Biochemist: The target is an acyl dehydratase from Rhodobacterales, with this sequence: MESSKDHWYETLSPGTVLSLPDIDCSKARIARHSELFDAYHSVNTSTDNRFGRAIAHGPHPVAQAMASVGNLLPNSLVAMSQLGPWRFLCPAFVGDRLTADATVIGRGAASRGSGTVVLEVRIIDPDGRVSQIGEAHLLVRQRPKPQETA

The starting minibinder is: MLTVEEIRERIREAARRAAEELRRTGEPLDLNEEFDVETPDGPERLILKFTLPPSFSEAEILLLLGAALRFLR

Folding the sequences together gives this model.
């Protein structure tokens, strides 16, 4: 079965919403993130703060969201030309399950088989607050045409 | 034009400097980095723009900037 998950330039018109997998900030996942990247800080394990909860790594949702975006463009993504502006509005906490989406907010004219698509990515906490919001500017291939003898 | 390793080194230095500034000021920091990189369609510019909260560590900033390297080959 041909994958219907690939999104080509033509399908990524402004207003298109791409559903992204939830982002798991469980204690085990955050501990794994710390181990993989040698990123240890007490805010990620201690509850001694004004929130009373250990804070998830800020970069974890960004990295997971961008990986998820890339998985939707396995054959169509040429490059990312910009990551950001990205804003960190509220901390995410260890144990949270965050929701994420990406909305096409702009699209440049295609040239030489590809064009720029601008995504606005939102990371949303369990209370419905936007925890992070940012842009990703991607160079995306136009849909390949079936090859035929000319 | 920068190699991927040159970009990694610049990101390490940017993360170190940003972490020092965040610790010194305690204020959010606008971090902007720009690189010329090679892509399958020729050279392109990679732009990284973040408003970093004062709570970010050097390691977190490095991981954040490094997320963009996922798209470099």
């Amino acid at each position: 079965m041909e994958s219907s998950k690939d999104h080509w330039y033509e399908t990524l018109s402004p207003g298109t919403v791409l559903s992204l997998p939830d982002i798991d900030c469980s204690k085990a996942r955050i501990a794994r993130h710390s181990e993989l990247f040698d990123a240890y800080h007490s805010v990620n394990t201690s509850t001694d703060n004004r929130f009373g909860r250990a804070i998830a790594h800020g970069p974890h949702p960004v990295a997971q969201a961008m990986a998820s975006v890339g998985n939707l463009l396995p054959n169509s993504l040429v490059a990312m030309s910009q990551l950001g502006p990205w804003r960190f509005l509220c901390p995410a906490f260890v144990g949270d399950r965050l929701t994420a989406d990406a909305t096409v907010i702009g699209r440049g004219a295609a040239s030489r088989g590809s064009g720029t698509v601008v995504l606005e990515v939102r990371i949303i906490d369990p209370d419905g607050r936007v925890s992070q919001i940012g842009e990703a500017h991607l160079l995306v291939r136009q849909r390949p045409k079936p090859q035929e003898t000319a | 034009m920068l190699t991927v390793e040159e970009i990694r080194e610049r990101i390490r230095e940017a993360a170190r400097r940003a972490a020092e500034e965040l610790r010194r000021t305690g204020e959010p920091l606008d971090l902007n980095e720009e690189f010329d990189v090679e892509t399958p369609d020729g050279p392109e510019r990679l732009i990284l723009k973040f408003t970093l909260p004062p709570s970010f560590s050097e390691a977190e900033i490095l991981l954040l900037l490094g997320a963009a390297l996922r798209f470099l080959r």

Structural biologist: All the structures and binding effects here are computed, and it would take experiments to confirm them.

Biochemist: What does F50L do to the binder?

Structural biologist: Computed binding drops sharply, so the starting design remains the parent. Phe50, on the binder's second strand, rests against target Leu83 and Trp86. With leucine there is no reliable prediction of how the binder sits, which suggests that this spot needs the larger aromatic surface.

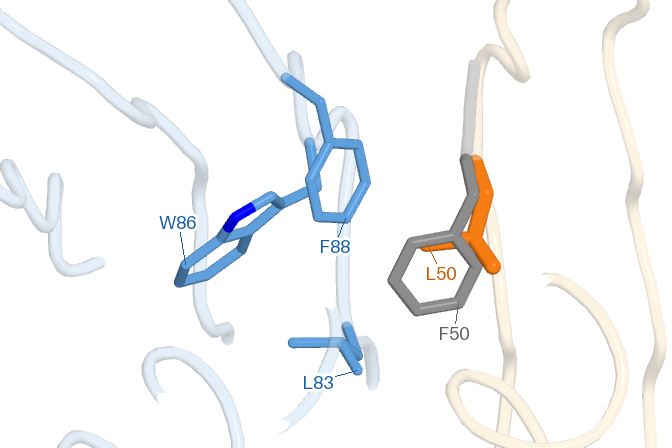
F50L is shown with target Leu83, Trp86 and Phe88, with the old side chain gray, the new one orange and target residues blue. Dashes in these pictures mark polar contacts in a single prediction; a bond that most other predictions lack is treated as absent in the text.

Biochemist: What about A68F, in the second helix?

Structural biologist: That mutant is inferior by the score and is set aside. Binder Ala68 only grazes target Met80 and Leu83, while phenylalanine presses against both. The added contact doesn't pay, perhaps because the ring crowds the interface.

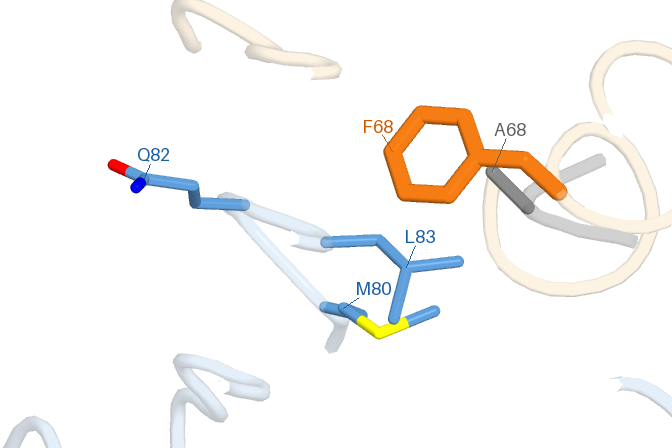
A68F is shown beside target Met80, Gln82 and Leu83.

Biochemist: And E44I, on the second strand?

Structural biologist: Computed binding goes up, and this becomes the parent. The glutamate brushed target Leu139; isoleucine lightly touches target Ala79 and Met80, and binder Leu46 now meets target Ser81. Isoleucine favors strands and carries no charge, so it may settle this segment beside a nonpolar patch.

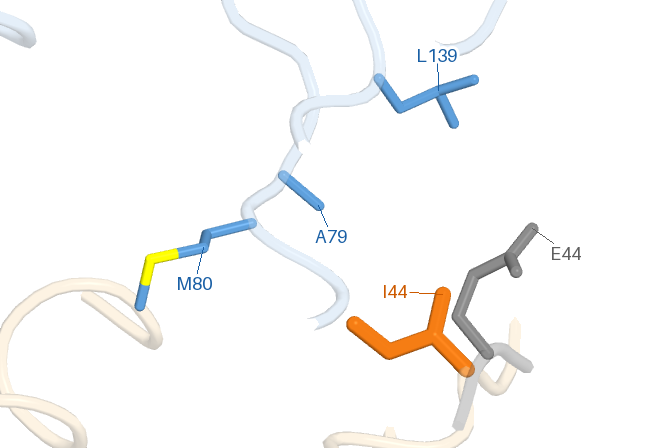
E44I appears with target Ala79, Met80 and Leu139.

Biochemist: How does A68Y fare on that parent?

Structural biologist: It lowers computed binding, so alanine stays. Tyrosine lies against target Met80 and hydrogen bonds to its backbone, where alanine made only slight contact. As with phenylalanine, the bulk probably costs more than the contact returns.

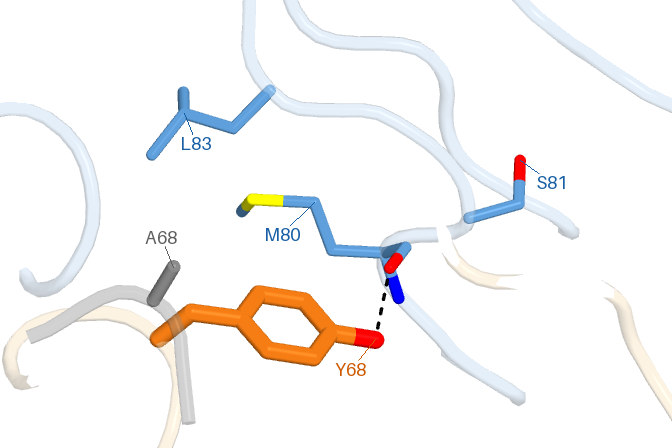
A68Y is drawn with target Met80, Ser81 and Leu83.

Biochemist: What if E60D shortens that side chain in the second helix?

Structural biologist: The score is about level, and the parent is kept. Either acid sits against target Pro59. Binder Ala59 loses touch with target Ala39, at no evident cost.

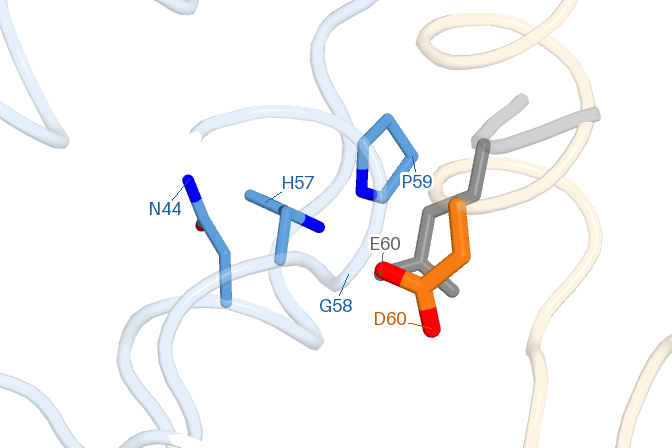
E60D is shown among target Asn44, His57, Gly58 and Pro59.

Biochemist: How about I47H, on the second strand?

Structural biologist: Computed binding hardly moves, so isoleucine remains. Both residues form backbone hydrogen bonds with target Ser81 and Leu83 and lean on target Gln82. This is main-chain pairing between strands, which may explain the tolerance. Binder Lys49 also trades contact with target Pro85 for Gln82.

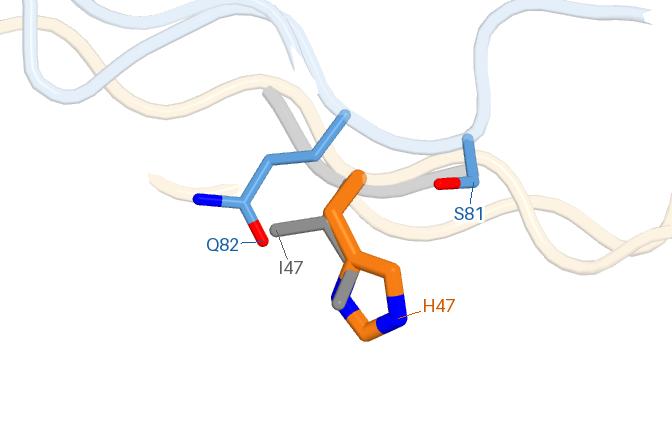
I47H appears beside target Ser81 and Gln82.

Biochemist: What comes of L22S+I47T?

Structural biologist: The pair is inferior by the score and is dropped. Binder position 22, in the first helix, has no lasting target contact with either residue, and Thr47 keeps the strand pairing. Elsewhere, binder Leu46 leaves target Ser81, and binder Phe56 leaves target Gly58 and Pro59. This mutant alone can't separate the two mutations.

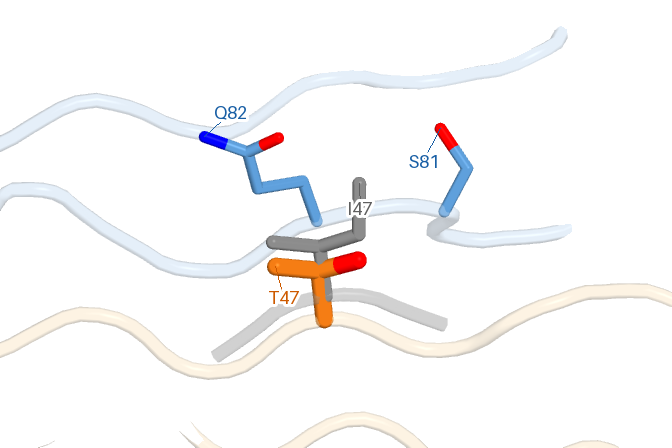
I47T from the double mutant is shown with target Ser81 and Gln82.

Biochemist: And I47T alone?

Structural biologist: It is comparable to the parent by the score and isn't carried forward. Threonine retains isoleucine's contacts, and binder Phe50 gains one with target Phe88. Binder Phe56 again leaves target Gly58 and Pro59, so that loss hardly explains the pair's decline. Suspicion falls on L22S, where a small polar residue may weaken the binder's own fold.

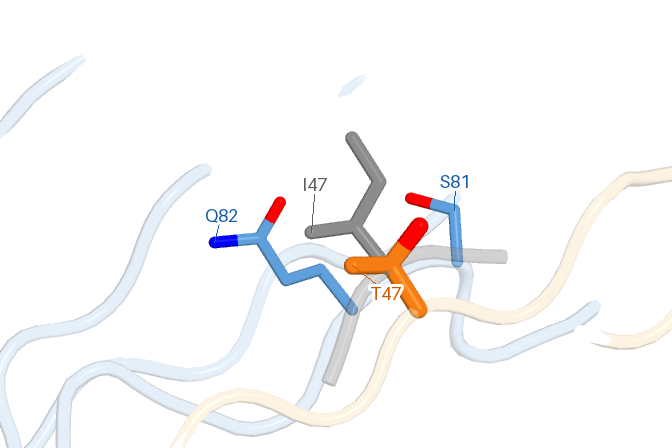
I47T alone is drawn beside target Ser81 and Gln82.

Biochemist: Further along that strand, what does K49S do?

Structural biologist: Computed binding is essentially unchanged, and the parent stands. Serine preserves the backbone hydrogen bonds to target Leu83 and Trp86 and the contact with Gly84. Only lysine's reach to target Pro85 is lost, and it seems dispensable.

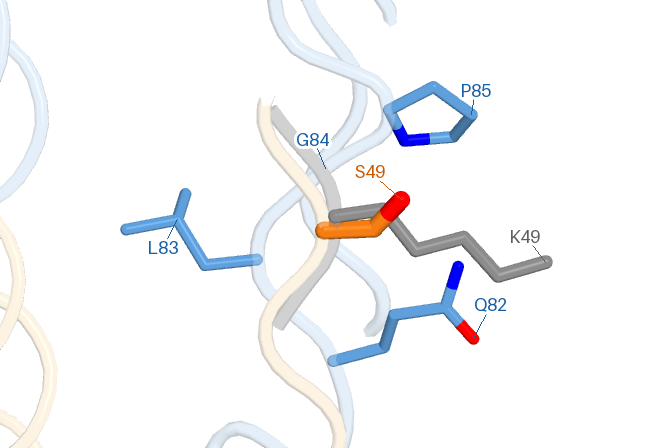
K49S is shown along target Gln82, Leu83, Gly84 and Pro85.

Biochemist: What about L46V+K49H, both on that strand?

Structural biologist: This mutant is far inferior by the score, so neither mutation is kept. Histidine retains lysine's contacts, but valine only skims target Met80 and Ser81, where leucine sat against Ser81. Binder Phe56 loses target Gly58 and Pro59, while binder Phe71 gains target Ala67. The shorter valine may leave a gap, though histidine could also contribute.

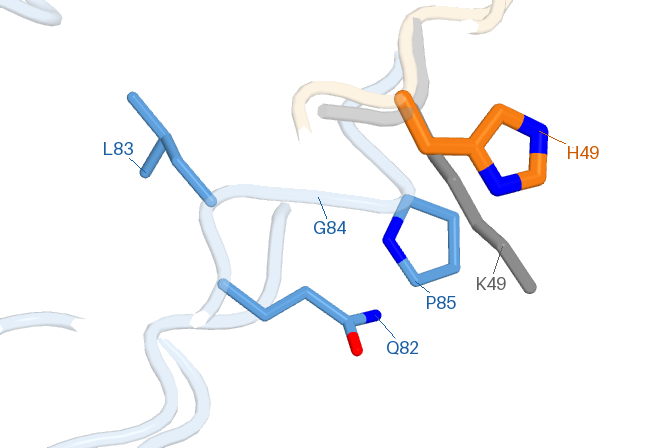
K49H from the double mutant appears with target Gln82, Leu83, Gly84 and Pro85.

Biochemist: And L64P+A68V, in the second helix?

Structural biologist: Computed binding falls steeply, and the pair is rejected. Binder Leu64 lay against target Pro59, Val62 and Phe88, with binder Ala68 near target Met80 and Leu83; the mutant can't be placed with confidence. Proline probably disrupts the helix while removing a hydrophobic contact, but valine's share is unknown.

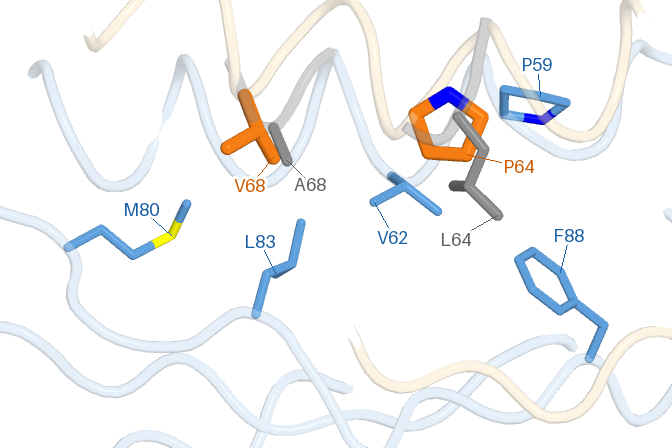
L64P+A68V is overlaid on the parent's pose, with target Pro59, Val62, Met80, Leu83 and Phe88.

Biochemist: How does F56Y+A59R compare?

Structural biologist: It roughly ties by the score, so the parent continues. In the binder's loop, Tyr56 keeps target Pro59 and Phe88 but loses Gly58. In its second helix, Arg59 still meets target Ala39 and adds a hydrogen bond to the backbone of target Asp38. Binder Phe50 also reaches target Phe88. These changes may offset each other or simply matter little.

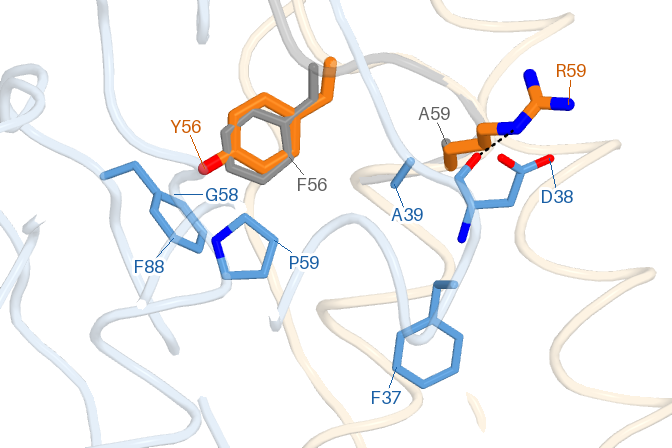
F56Y+A59R is shown with target Phe37, Asp38, Ala39, Gly58, Pro59 and Phe88.

Biochemist: What happens with A68W?

Structural biologist: Computed binding goes down, and alanine is retained. Tryptophan makes fuller contact with target Met80 and Leu83 and hydrogen bonds to the Met80 backbone. All three aromatics lose to alanine, suggesting too little room here for a ring.

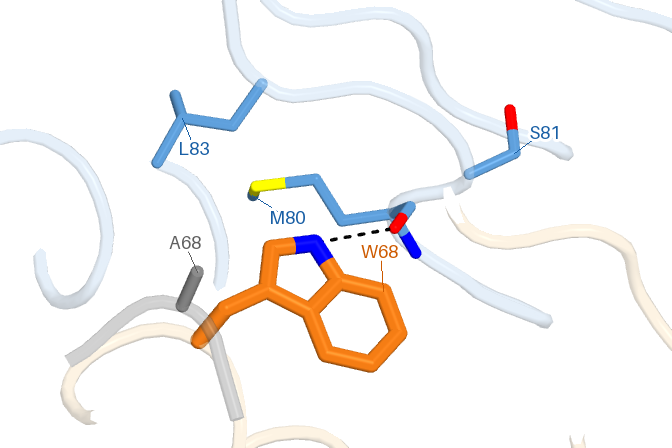
A68W appears beside target Met80, Ser81 and Leu83.

Biochemist: What about I7V+A67Q?

Structural biologist: That mutant is far superior by the score and becomes the parent. In the second helix, binder Ala67 scarcely reached target Ala63; glutamine rests against it, and binder Phe71 gains target Gly70. Binder position 7, in the first helix, has no persistent target contact either way. The longer glutamine plausibly fills space against the target's helix, but neither mutation is tested alone, so the gain belongs to the pair.

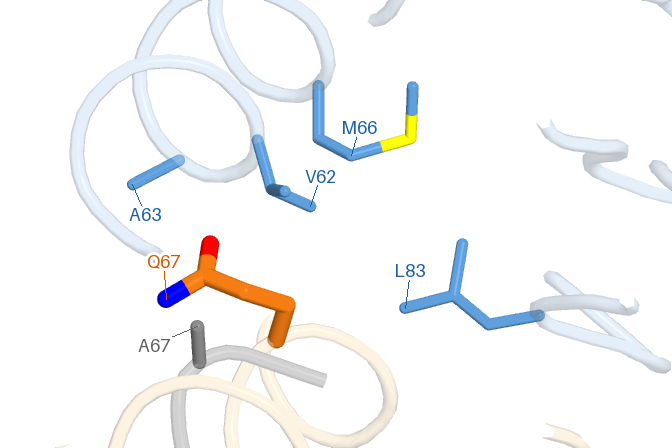
A67Q is drawn with target Val62, Ala63, Met66 and Leu83.

Biochemist: And P53E, in the loop after the second strand?

Structural biologist: It raises computed binding, giving a new parent. Glutamate lies against target Phe88 as proline did. Nearby, binder Ser55 meets target His41, binder Ser57 hydrogen bonds to the backbone of target Phe37, and binder Ala59 touches that same residue. In exchange, binder Glu60 loses a hydrogen bond to target His57, and binder Leu63 and Leu64 lose target Pro59 and Phe88, respectively. Removing proline's rigidity may let the loop fit better.

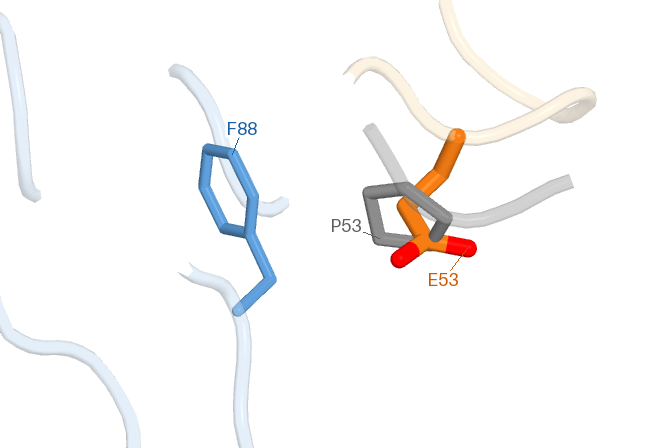
P53E is shown against target Phe88.

Biochemist: What does R45K do on the second strand?

Structural biologist: The score barely shifts, so arginine stays. Both side chains are positively charged and only graze target Ser81, leaving the interface much as it was.

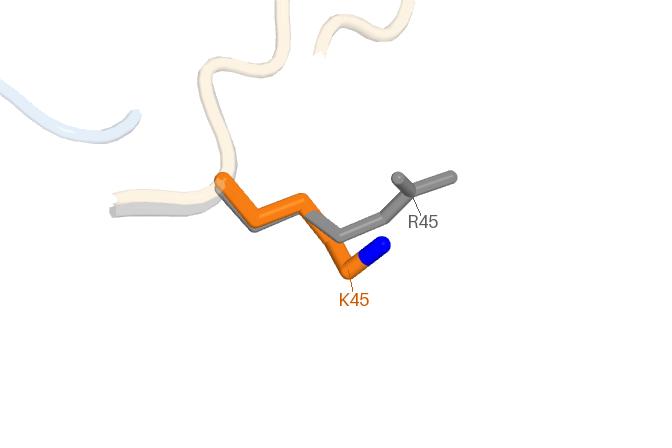
R45K is shown with no target residue close enough to draw.

Biochemist: How about D41F, in the loop before that strand?

Structural biologist: Computed binding holds about steady, and the parent is unchanged. Binder Asp41 contacts target Val78 and forms a salt bridge with target Arg141. Phenylalanine keeps only the Val78 contact, while binder Ile44 gains target Ser81. Nonpolar contact may compensate for the lost charge pair.

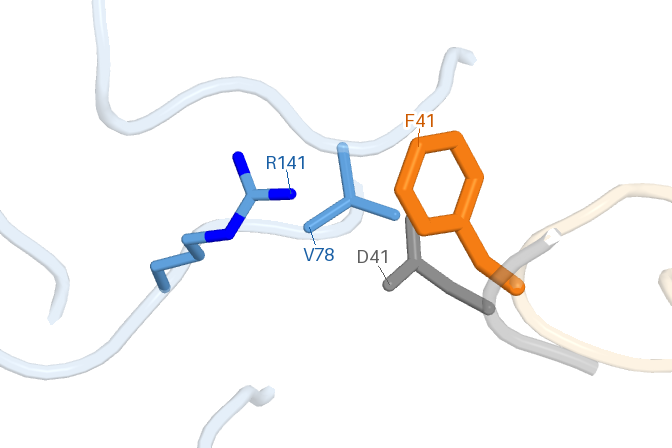
D41F appears with target Val78 and Arg141.

Biochemist: And D41Y+T51V?

Structural biologist: The pair is on a par by the score and isn't adopted. Tyrosine likewise keeps target Val78 without the salt bridge, and binder Ile44 again meets target Ser81. On the second strand, binder Val51 retains threonine's backbone pairing with target Trp86 and adds contact with target Arg87, with no net benefit for the mutant.

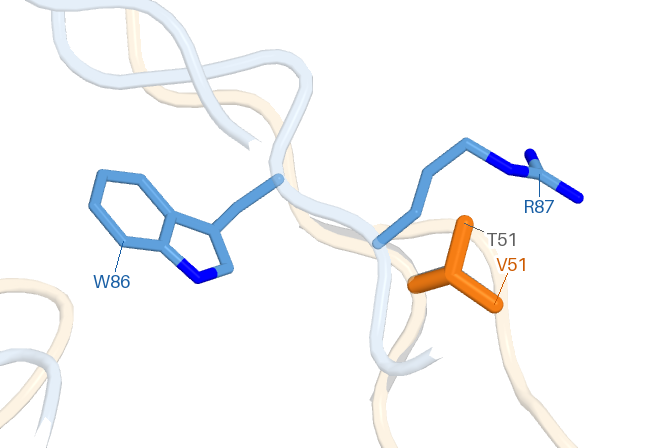
T51V from the double mutant is drawn beside target Trp86 and Arg87.

Biochemist: What does T51Y give?

Structural biologist: Much the same computed binding, so threonine stays. Tyrosine keeps the backbone bond to target Trp86, lies along target Arg87 and hydrogen bonds to it. That extra bond may merely replace bonds to water.

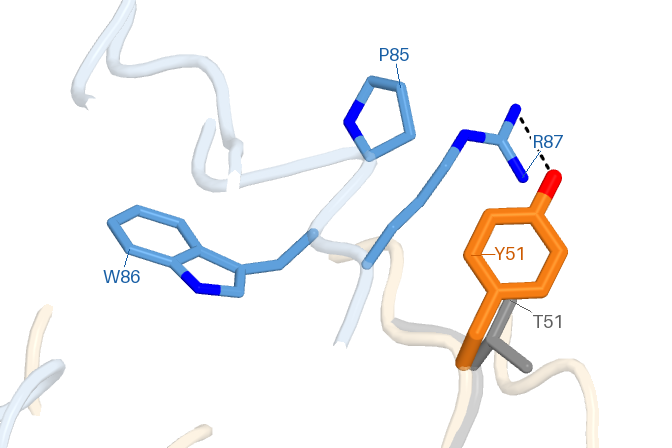
T51Y is shown with target Pro85, Trp86 and Arg87.

Biochemist: Which design is best overall?

Structural biologist: The one carrying I7V+E44I+P53E+A67Q, which is far superior to the start by the score and has a confidently predicted interface. Its sequence is: MLTVEEVRERIREAARRAAEELRRTGEPLDLNEEFDVETPDGPIRLILKFTLEPSFSEAEILLLLGQALRFLR

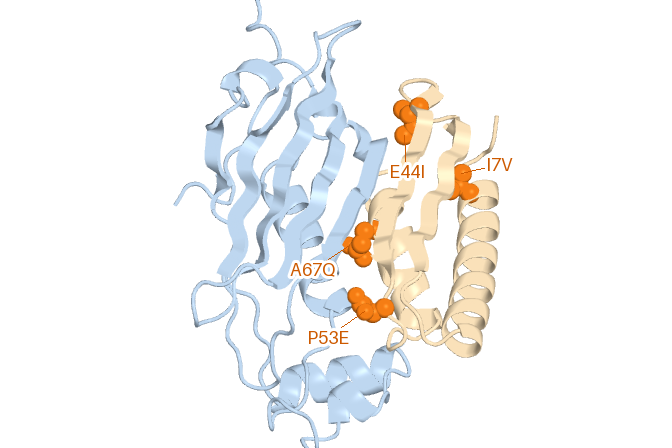
The whole final complex shows the target in pale blue and the binder in pale orange, with side chains that differ from the start as orange spheres.

Biochemist: So what does this target want from a binder?

Structural biologist: The predictions favor a strand paired through its backbone with target Ser81, Leu83 and Trp86. Binder positions 47, 49 and 51 supply those bonds and tolerate the single substitutions tried, whereas position 50 prefers phenylalanine to leucine. Isoleucine is favored over glutamate at 44, and keeping Leu46 looks prudent.

They also favor a helix presenting hydrophobic side chains: binder Leu63 against target Phe37 and Ala63, Leu64 against target Pro59 and Val62, and Phe71 against target Gly70, Leu77 and Met80. Binder Gln67, favored together with Val7, reaches target Ala63, Met66 and Leu83. In the connecting loop, glutamate is preferred to proline at 53, beside target Phe88.

The predictions argue against aromatic rings at binder position 68 and, less certainly because they come from double mutants, against proline at 64, serine at 22, and valine at 46 combined with histidine at 49. An extra hydrogen bond or contact is not enough by itself to raise computed binding.